Side-chain changes in a nanobody modelled against an actinomycete monooxygenase

The target was an antibiotic biosynthesis monooxygenase from Actinomycetes, possibly a single domain of the protein. Its site combined a largely helical surface with neighbouring strands and loops. All structures and binding outcomes below were computational predictions, with no experiment behind them.

Target sequence: MVVFVNRLVLTGSAAELEQRYAKVADFMRAQDGIIRYRLLRSRKDPSVYFNVAEWTDQERFDRALKDPRFRSLLAPVLEVVTGEPYVTDVVLAGEAVQVG

Starting nanobody: QVQLQESGGGLVQSGGSLRLSCAASRNIGIFDALGWYRQAPGNQRELVASISREGITRYVDSVKGRFTISRDIAENTVYLQMNSLNPEDTAVYYCKGVLFSDGDWKSYWGKGTQVTVSS

Structure prediction before any mutation:
Amino acid sequence: MVVFVNRLVLTGSAAELEQRYAKVADFMRAQDGIIRYRLLRSRKDPSVYFNVAEWTDQERFDRALKDPRFRSLLAPVLEVVTGEPYVTDVVLAGEAVQVG
Amino acid sequence: QVQLQESGGGLVQSGGSLRLSCAASRNIGIFDALGWYRQAPGNQRELVASISREGITRYVDSVKGRFTISRDIAENTVYLQMNSLNPEDTAVYYCKGVLFSDGDWKSYWGKGTQVTVSS
């Protein structure tokens, strides 16, 4: 499993980012290997977002990125943000302890 | 690697016009999107106009009808024609290109050019 984390700083409106991202998200949820995604907005600095997406492996993530449909949907998103992307490995994980 | 360099900024009176140029070191047809951005002191850098690979243009409301983005692929240049300028257009203007290459999305910024509109 790989986790894609992208720190996004607005260079357009928040509404425009969220509308454009929703189209990318519709594409992503149909791709082989997507586990889940979240677009997060910082409470501290509302001009900052985080895109966090979990994929089964690097190969499936790379395949989705190369799809021409993804390129055409993502380019408008990148017009309204500056990104700092990272592909990461999970090095520690856990779930809440259930209380009886 | 791609280098972008803006030119054409300067001082102009309100109501005047300027044409900004952004010269690229490589074929601009490789970009999935090209755009002009501006940053006034104390503000974040924000989109002004963009042109997609297919030639579709978009503008923010504050510049519609006054500004025109265009490109000349043979000259590797993106332009911003700015008409009916007013003091609120004063900013540093940046050129940006985004493209998918070598399995990754890449963004390239120019160094910026100052536009100052006097009343």

Residues were numbered sequentially along each chain rather than by an antibody scheme. The helical part of the site presented the hydrophobic Leu65, Leu74, Ala75 and Leu78 among the charged Lys66, Arg71 and Glu79, while the strands contributed Asn6 and the stretch from Val81 to Pro85. The starting nanobody met the helices through its CDR loops, and its framework residues Tyr37 and Leu47 contacted the target's Thr11. Each mutant was made from, and compared with, the best design so far, termed the current lead.

The F100R mutant was predicted to be a far worse binder than the current lead. Phe100, in CDR3, had packed against the target's Leu65 and Arg71, whereas arginine gave no reliable pose. The change probably both removed a useful hydrophobic surface and brought a positive charge near Arg71.

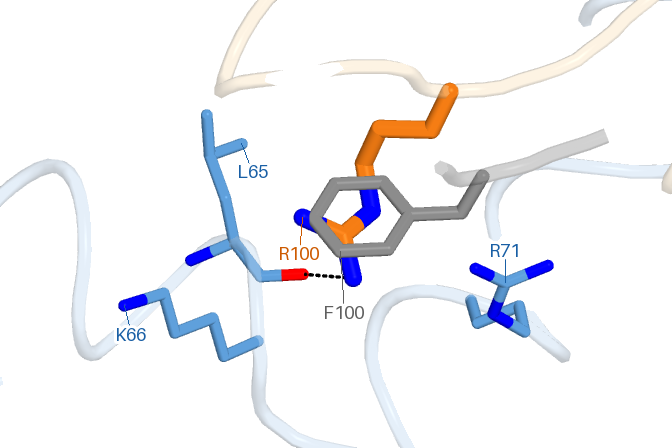
F100R beside target Leu65, Lys66 and Arg71, with the old side chain in gray, the new one in orange and target residues in blue. Here and below, any dashes link polar atoms that lie close in one sampled model; the description keeps to bonds found in a majority of the models.

With K96Y/G103L, predicted binding deteriorated sharply. In CDR3, Lys96 had donated hydrogen bonds to the target backbone at Leu78 and Val81, and Gly103 had only grazed the target's Leu65. The mutant could not be placed with confidence. Losing the lysine's amino group was a plausible cause, although the pair did not separate this from the added bulk of leucine.

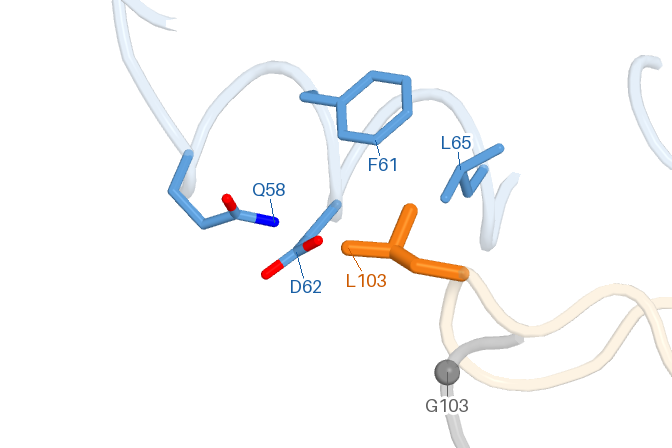
G103L, laid onto the earlier design's pose, with target Gln58, Phe61, Asp62 and Leu65.

The interaction made by the F100S mutant was predicted to lose strength, and its pose was uncertain. Serine was presumably too small to replace the ring's packing on the target's Leu65 and Arg71. Because it added no charge, the result suggested that the ring itself mattered.

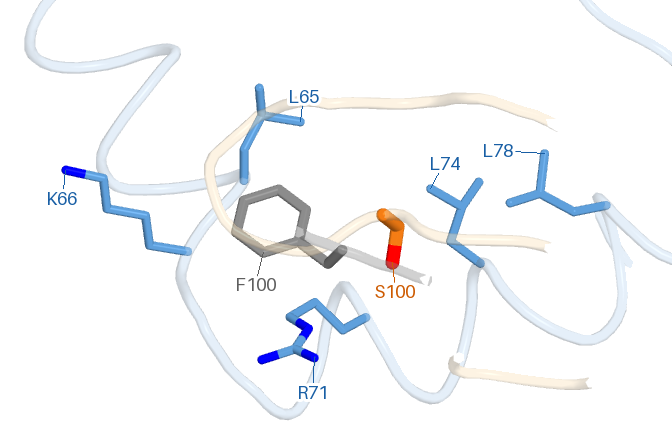
F100S with target Leu65, Lys66, Arg71, Leu74 and Leu78.

The R53Y/R58D mutant was a much worse binder than the current lead in the prediction. These CDR2 arginines had each lain near a like charge on the target, Arg53 beside Arg71 and Arg58 beside Arg20. Removing such repulsion would ordinarily be expected to help, yet no dependable pose emerged, and the contacts did not explain why.

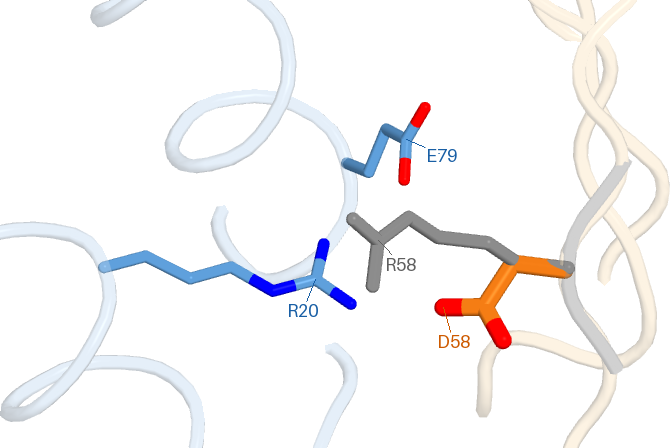
R58D, laid onto the earlier design's pose, with target Arg20 and Glu79.

For R53N, computed binding declined. The small, neutral amide removed the positive charge near the target's Arg71 while leaving the binder's Arg58 intact, but the complex was still poorly defined. Arg53 may have served a purpose, such as supporting its loop, that its target contacts did not reveal.

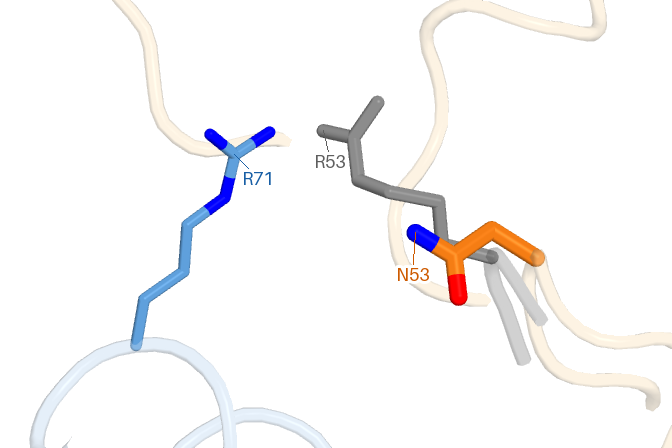
R53N with target Arg71.

The modelled interaction of the S50H mutant was far weaker than that of the current lead. Ser50, in CDR2, had fitted against the target's Glu79 and hydrogen-bonded to it. Histidine can also donate a hydrogen bond, but it gave no credible pose, suggesting that the space suited a small hydroxyl better than a ring.

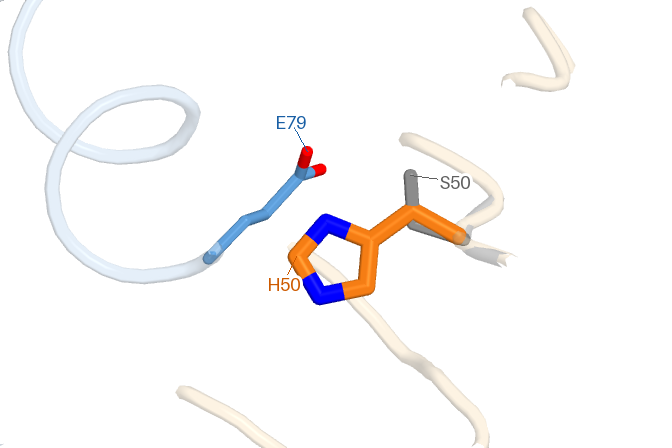
S50H, laid onto the earlier design's pose, with target Glu79.

The D32P/S50Y mutant was predicted to bind far less well, and no convincing complex was found. Proline removed the salt bridge between Asp32, in CDR1, and the target's Arg71, while tyrosine put another ring in place of the serine beside the target's Glu79. Crowding at position 50 would agree with the histidine result, but either change could have contributed.

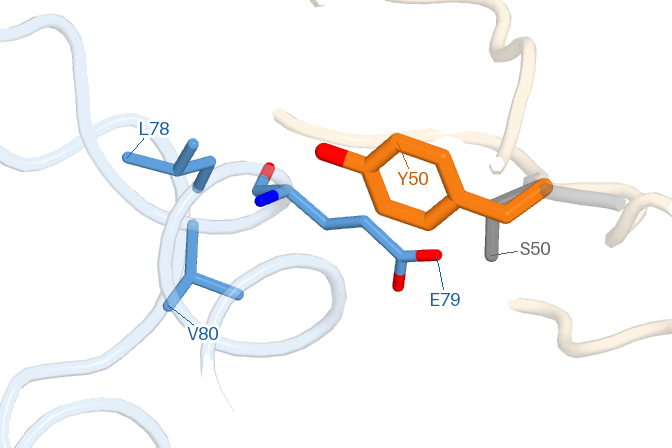
S50Y, laid onto the earlier design's pose, with target Leu78, Glu79 and Val80.

With R53D, predicted binding fell steeply. Reversing the charge might in principle have turned repulsion from the target's Arg71 into attraction, but the mutant had no reliable pose. Simple charge matching was therefore a poor guide at this position.

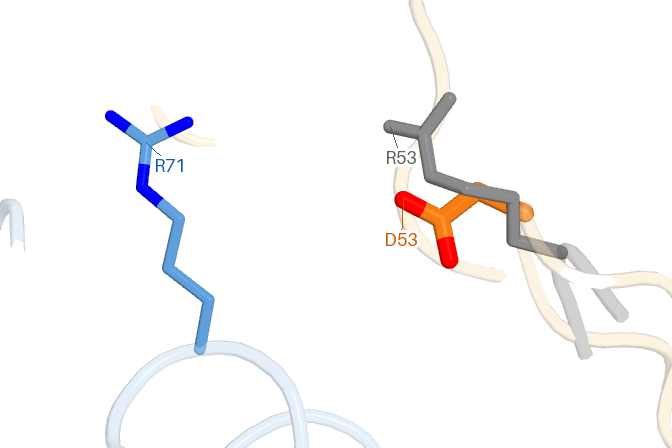
R53D with target Arg71.

The interaction of the D32E/V98Y mutant lost strength in the model. Glutamate lengthened the acid that had paired with the target's Arg71, and tyrosine replaced a CDR3 valine that had just reached the target's Leu78. The pose was unresolved, so altered salt-bridge geometry could not be distinguished from crowding by the ring.

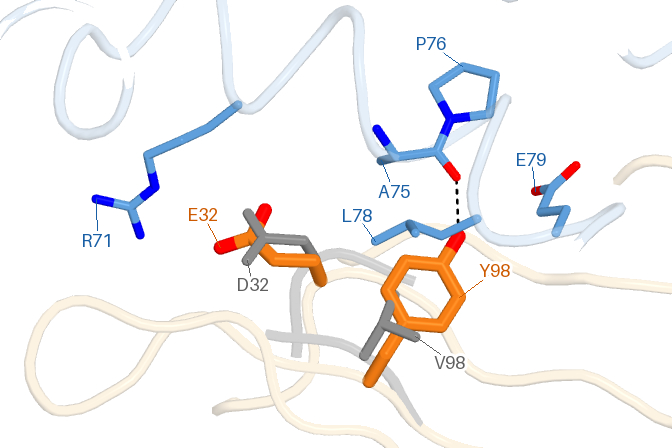
D32E/V98Y with target Arg71, Ala75, Pro76, Leu78 and Glu79.

The S107E mutant was predicted to be a better binder than the current lead, and replaced it. Ser107, in CDR3, had made no consistent contact. Glutamate packed on the target's Thr82 and hydrogen-bonded both to that residue and to the backbone of Gly83. Its greater reach apparently extended the interface along the strand, where a carboxylate could accept hydrogen bonds.

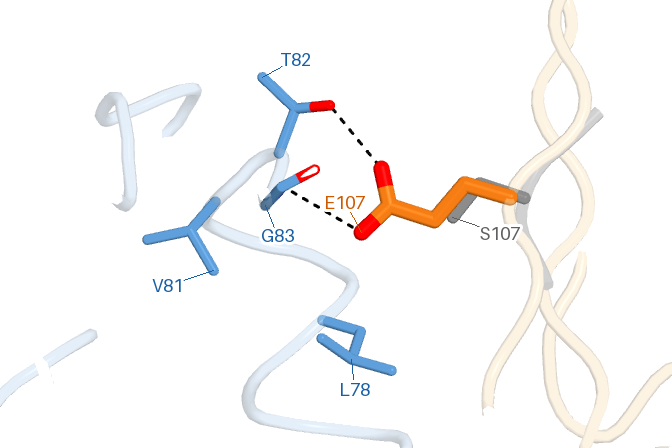
S107E with target Leu78, Val81, Thr82 and Gly83.

For F100Q, computed binding deteriorated. In the current lead, Phe100 packed on the target's Leu65, Lys66 and Arg71. Glutamine instead lay against Arg71, Leu74 and Leu78, with hydrogen bonds to Arg71 involving backbone atoms, and the binder's Trp105 gained contact with the target's Phe4 and Asn6. These additions apparently did not compensate for the ring, consistent with the arginine and serine results.

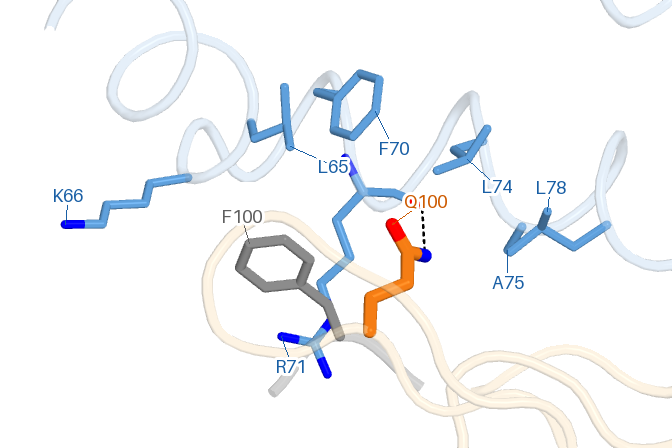
F100Q with target Leu65, Lys66, Arg71, Leu74 and Leu78.

The modelled interaction of the I30H/R53I mutant weakened greatly, leaving no trustworthy pose. Ile30, in CDR1, had only brushed the target's Arg71, and Arg53 had lain near the same residue. The loss matched the other replacements of Arg53, although a contribution from histidine could not be excluded.

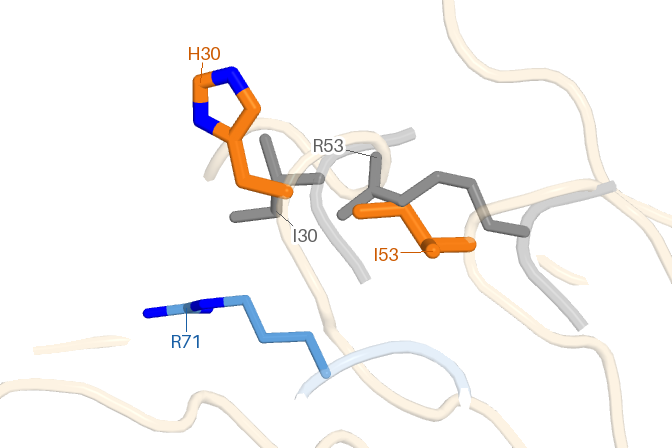
I30H/R53I with target Arg71.

The K96Y mutant was a far worse predicted binder than the current lead and could not be positioned reliably. This change alone was thus sufficient for a large loss. The flexible lysine had offered its amino group to backbone carbonyls of the target's Leu78 and Val81, an arrangement that a rigid phenol probably could not reproduce.

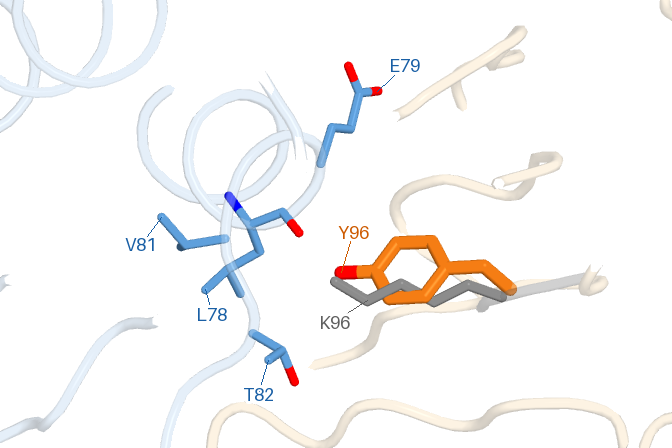
K96Y, laid onto the earlier design's pose, with target Leu78, Glu79, Val81 and Thr82.

With W105S, predicted binding declined. Trp105, in CDR3, had covered the target's Arg71, Leu74, Ala75 and Leu78, whereas serine scarcely reached Leu78. The binder's Phe100 picked up Ala75 and Leu78 but gave up Leu65. A small polar residue seemed to leave too little packing on this largely hydrophobic surface.

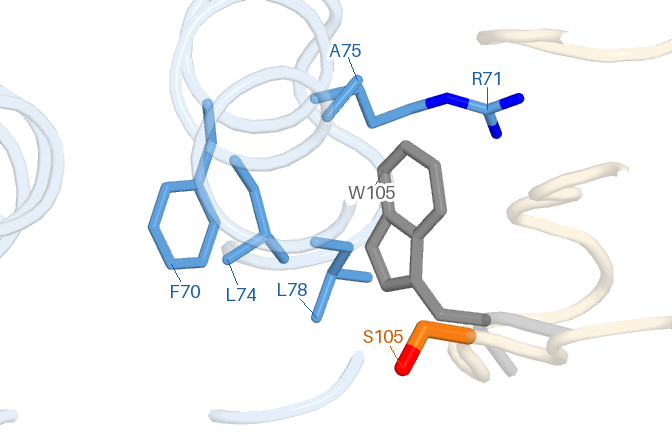
W105S with target Arg71, Leu74, Ala75 and Leu78.

The interaction made by the V98Q mutant was predicted to lose much of its strength. Val98 packed on the target's Leu78 in the current lead, and glutamine yielded no well-defined complex. A polar amide was probably a poor partner for the leucine, which would prefer a compact nonpolar neighbour.

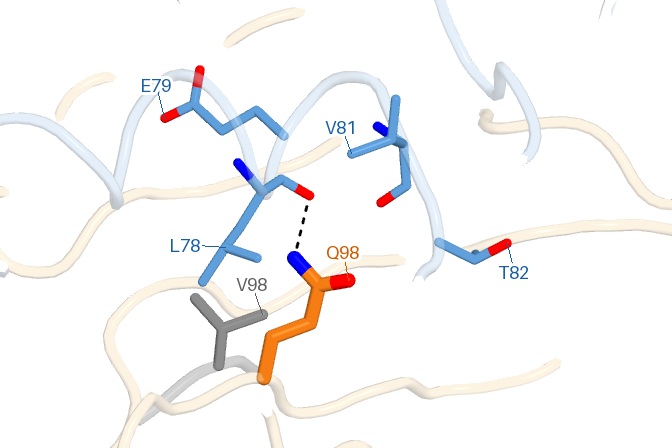
V98Q with target Leu78, Glu79, Val81 and Thr82.

The D32Q/W105V mutant was predicted to bind better and became the current lead. Gln32 gave up the aspartate's salt bridge and packing with the target's Arg71, and only skimmed Ala75. Val105 packed on the target's Leu65 in place of the tryptophan's broad contact. Meanwhile, the binder's Phe100 gained Ala75, and its Arg53 no longer lay near Arg71. This rearrangement may have outweighed the losses, but neither change could be credited alone. Neither the salt bridge nor the tryptophan was indispensable.

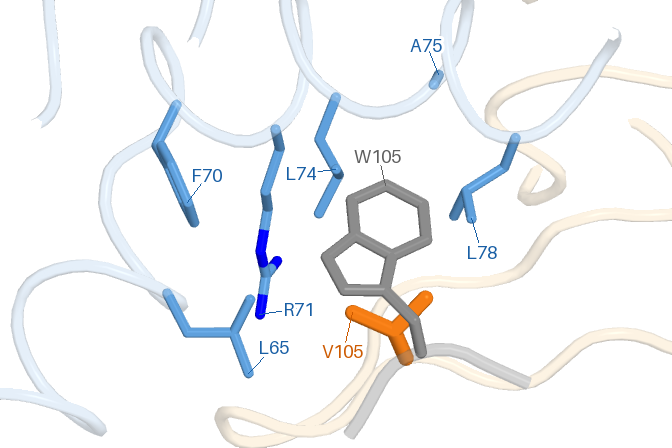
W105V with target Leu65, Arg71, Leu74, Ala75 and Leu78.

For E54D/V98I, computed binding improved, and both changes were carried forward. Position 54, in CDR2, made no persistent contact with either acid. Ile98 kept the valine's packing on the target's Leu78 and also reached Glu79. The binder's Gln32 came to rest on Arg71, while its Glu107 lost the hydrogen bond to Thr82. A slightly larger aliphatic side chain was the likelier source of the gain, although it was not tested alone.

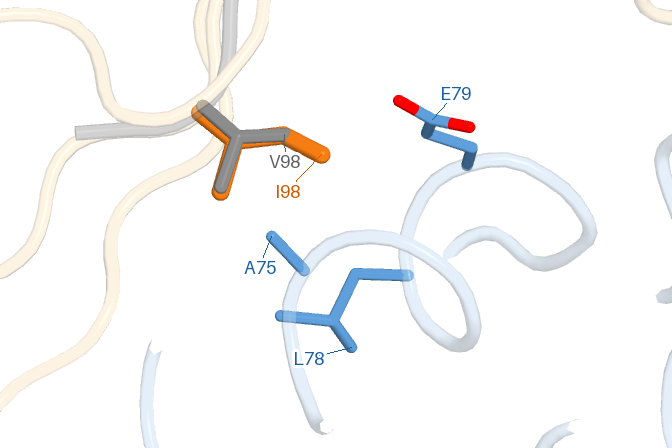
V98I with target Ala75, Leu78 and Glu79.

The modelled interaction of the S101M/G103Q mutant kept about the strength of the current lead, which was retained. Both original CDR3 residues had made only glancing contacts. Met101 formed a hydrogen bond to the target's Arg71 through its backbone, and Gln103 packed against and hydrogen-bonded to the target's Asp62. These polar contacts may have done little more than replace bonds to water.

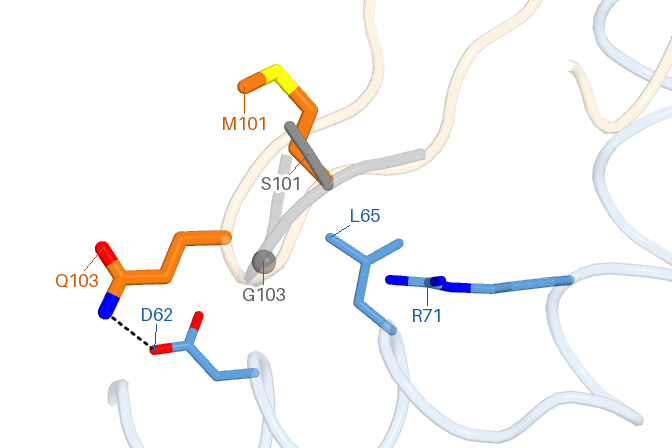
S101M/G103Q with target Asp62, Leu65 and Arg71.

The V105Y mutant was predicted to be a better binder than the current lead and was adopted. Where valine had packed on the target's Leu65, tyrosine lay against Leu78 and Pro85 and hydrogen-bonded to Asn6. Elsewhere, the binder's Phe100 gained packing on Leu78, Asp102 on Lys66, and Glu107 on Thr82. Tyrosine seemed to suit the junction of helix and strands, offering a ring to the nonpolar residues and a hydroxyl to the amide.

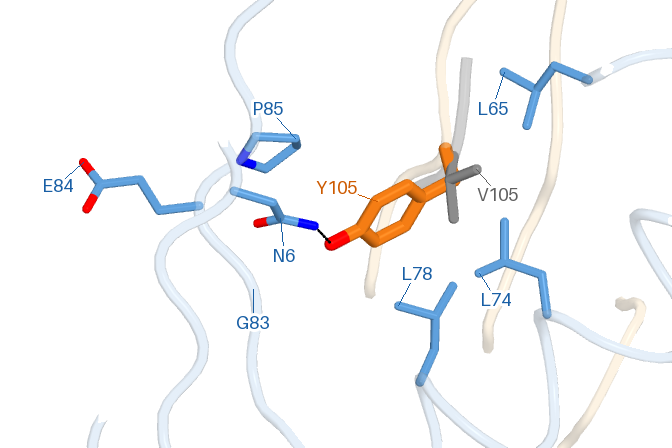
V105Y with target Asn6, Leu65, Leu78 and Pro85.

This mutant was the best design overall, differing from the start by D32Q/E54D/V98I/W105Y/S107E. Its interface was modelled with confidence, and it was predicted to bind far better than the starting nanobody.

Final nanobody: QVQLQESGGGLVQSGGSLRLSCAASRNIGIFQALGWYRQAPGNQRELVASISRDGITRYVDSVKGRFTISRDIAENTVYLQMNSLNPEDTAVYYCKGILFSDGDYKEYWGKGTQVTVSS

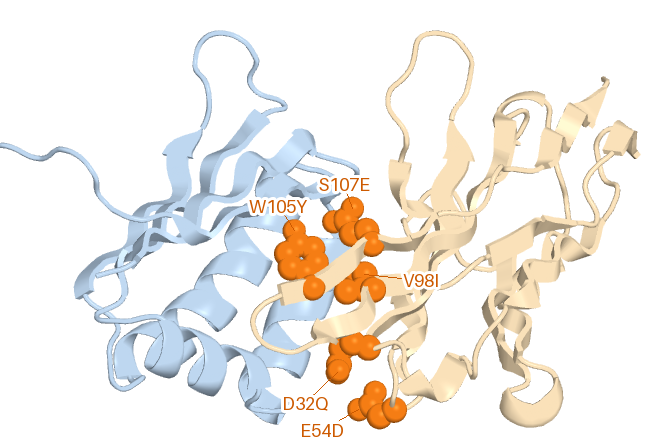
The final complex, with the target in pale blue, the binder in pale orange and side chains that differ from the start as orange spheres.

Taken together, the predictions favored a hydrophobic centre held by hydrogen bonds at its margins. In the binder, the preferred centre comprised phenylalanine at 100, against the target's Leu65, Arg71, Leu74 and Leu78, a branched aliphatic residue at 98, against Leu78 and Glu79, and tyrosine at 105, reaching Leu78, Pro85 and Asn6. Around it, they favored lysine at 96 for the target backbone at Leu78 and Val81, a small serine at 50 for Glu79, and glutamate at 107 for Thr82 and Gly83. The framework contacts of Tyr37 and Leu47 with the target's Thr11 persisted but were never varied, and a neutral glutamine was acceptable at 32 alongside the change at 105.

The predictions disfavored polar or charged replacements at binder position 100, glutamine at 98, serine at 105, and rings at 50 or 96. They also argued against replacing Arg53 merely because it lay near a like charge, since every mutant lacking it was predicted to bind less well.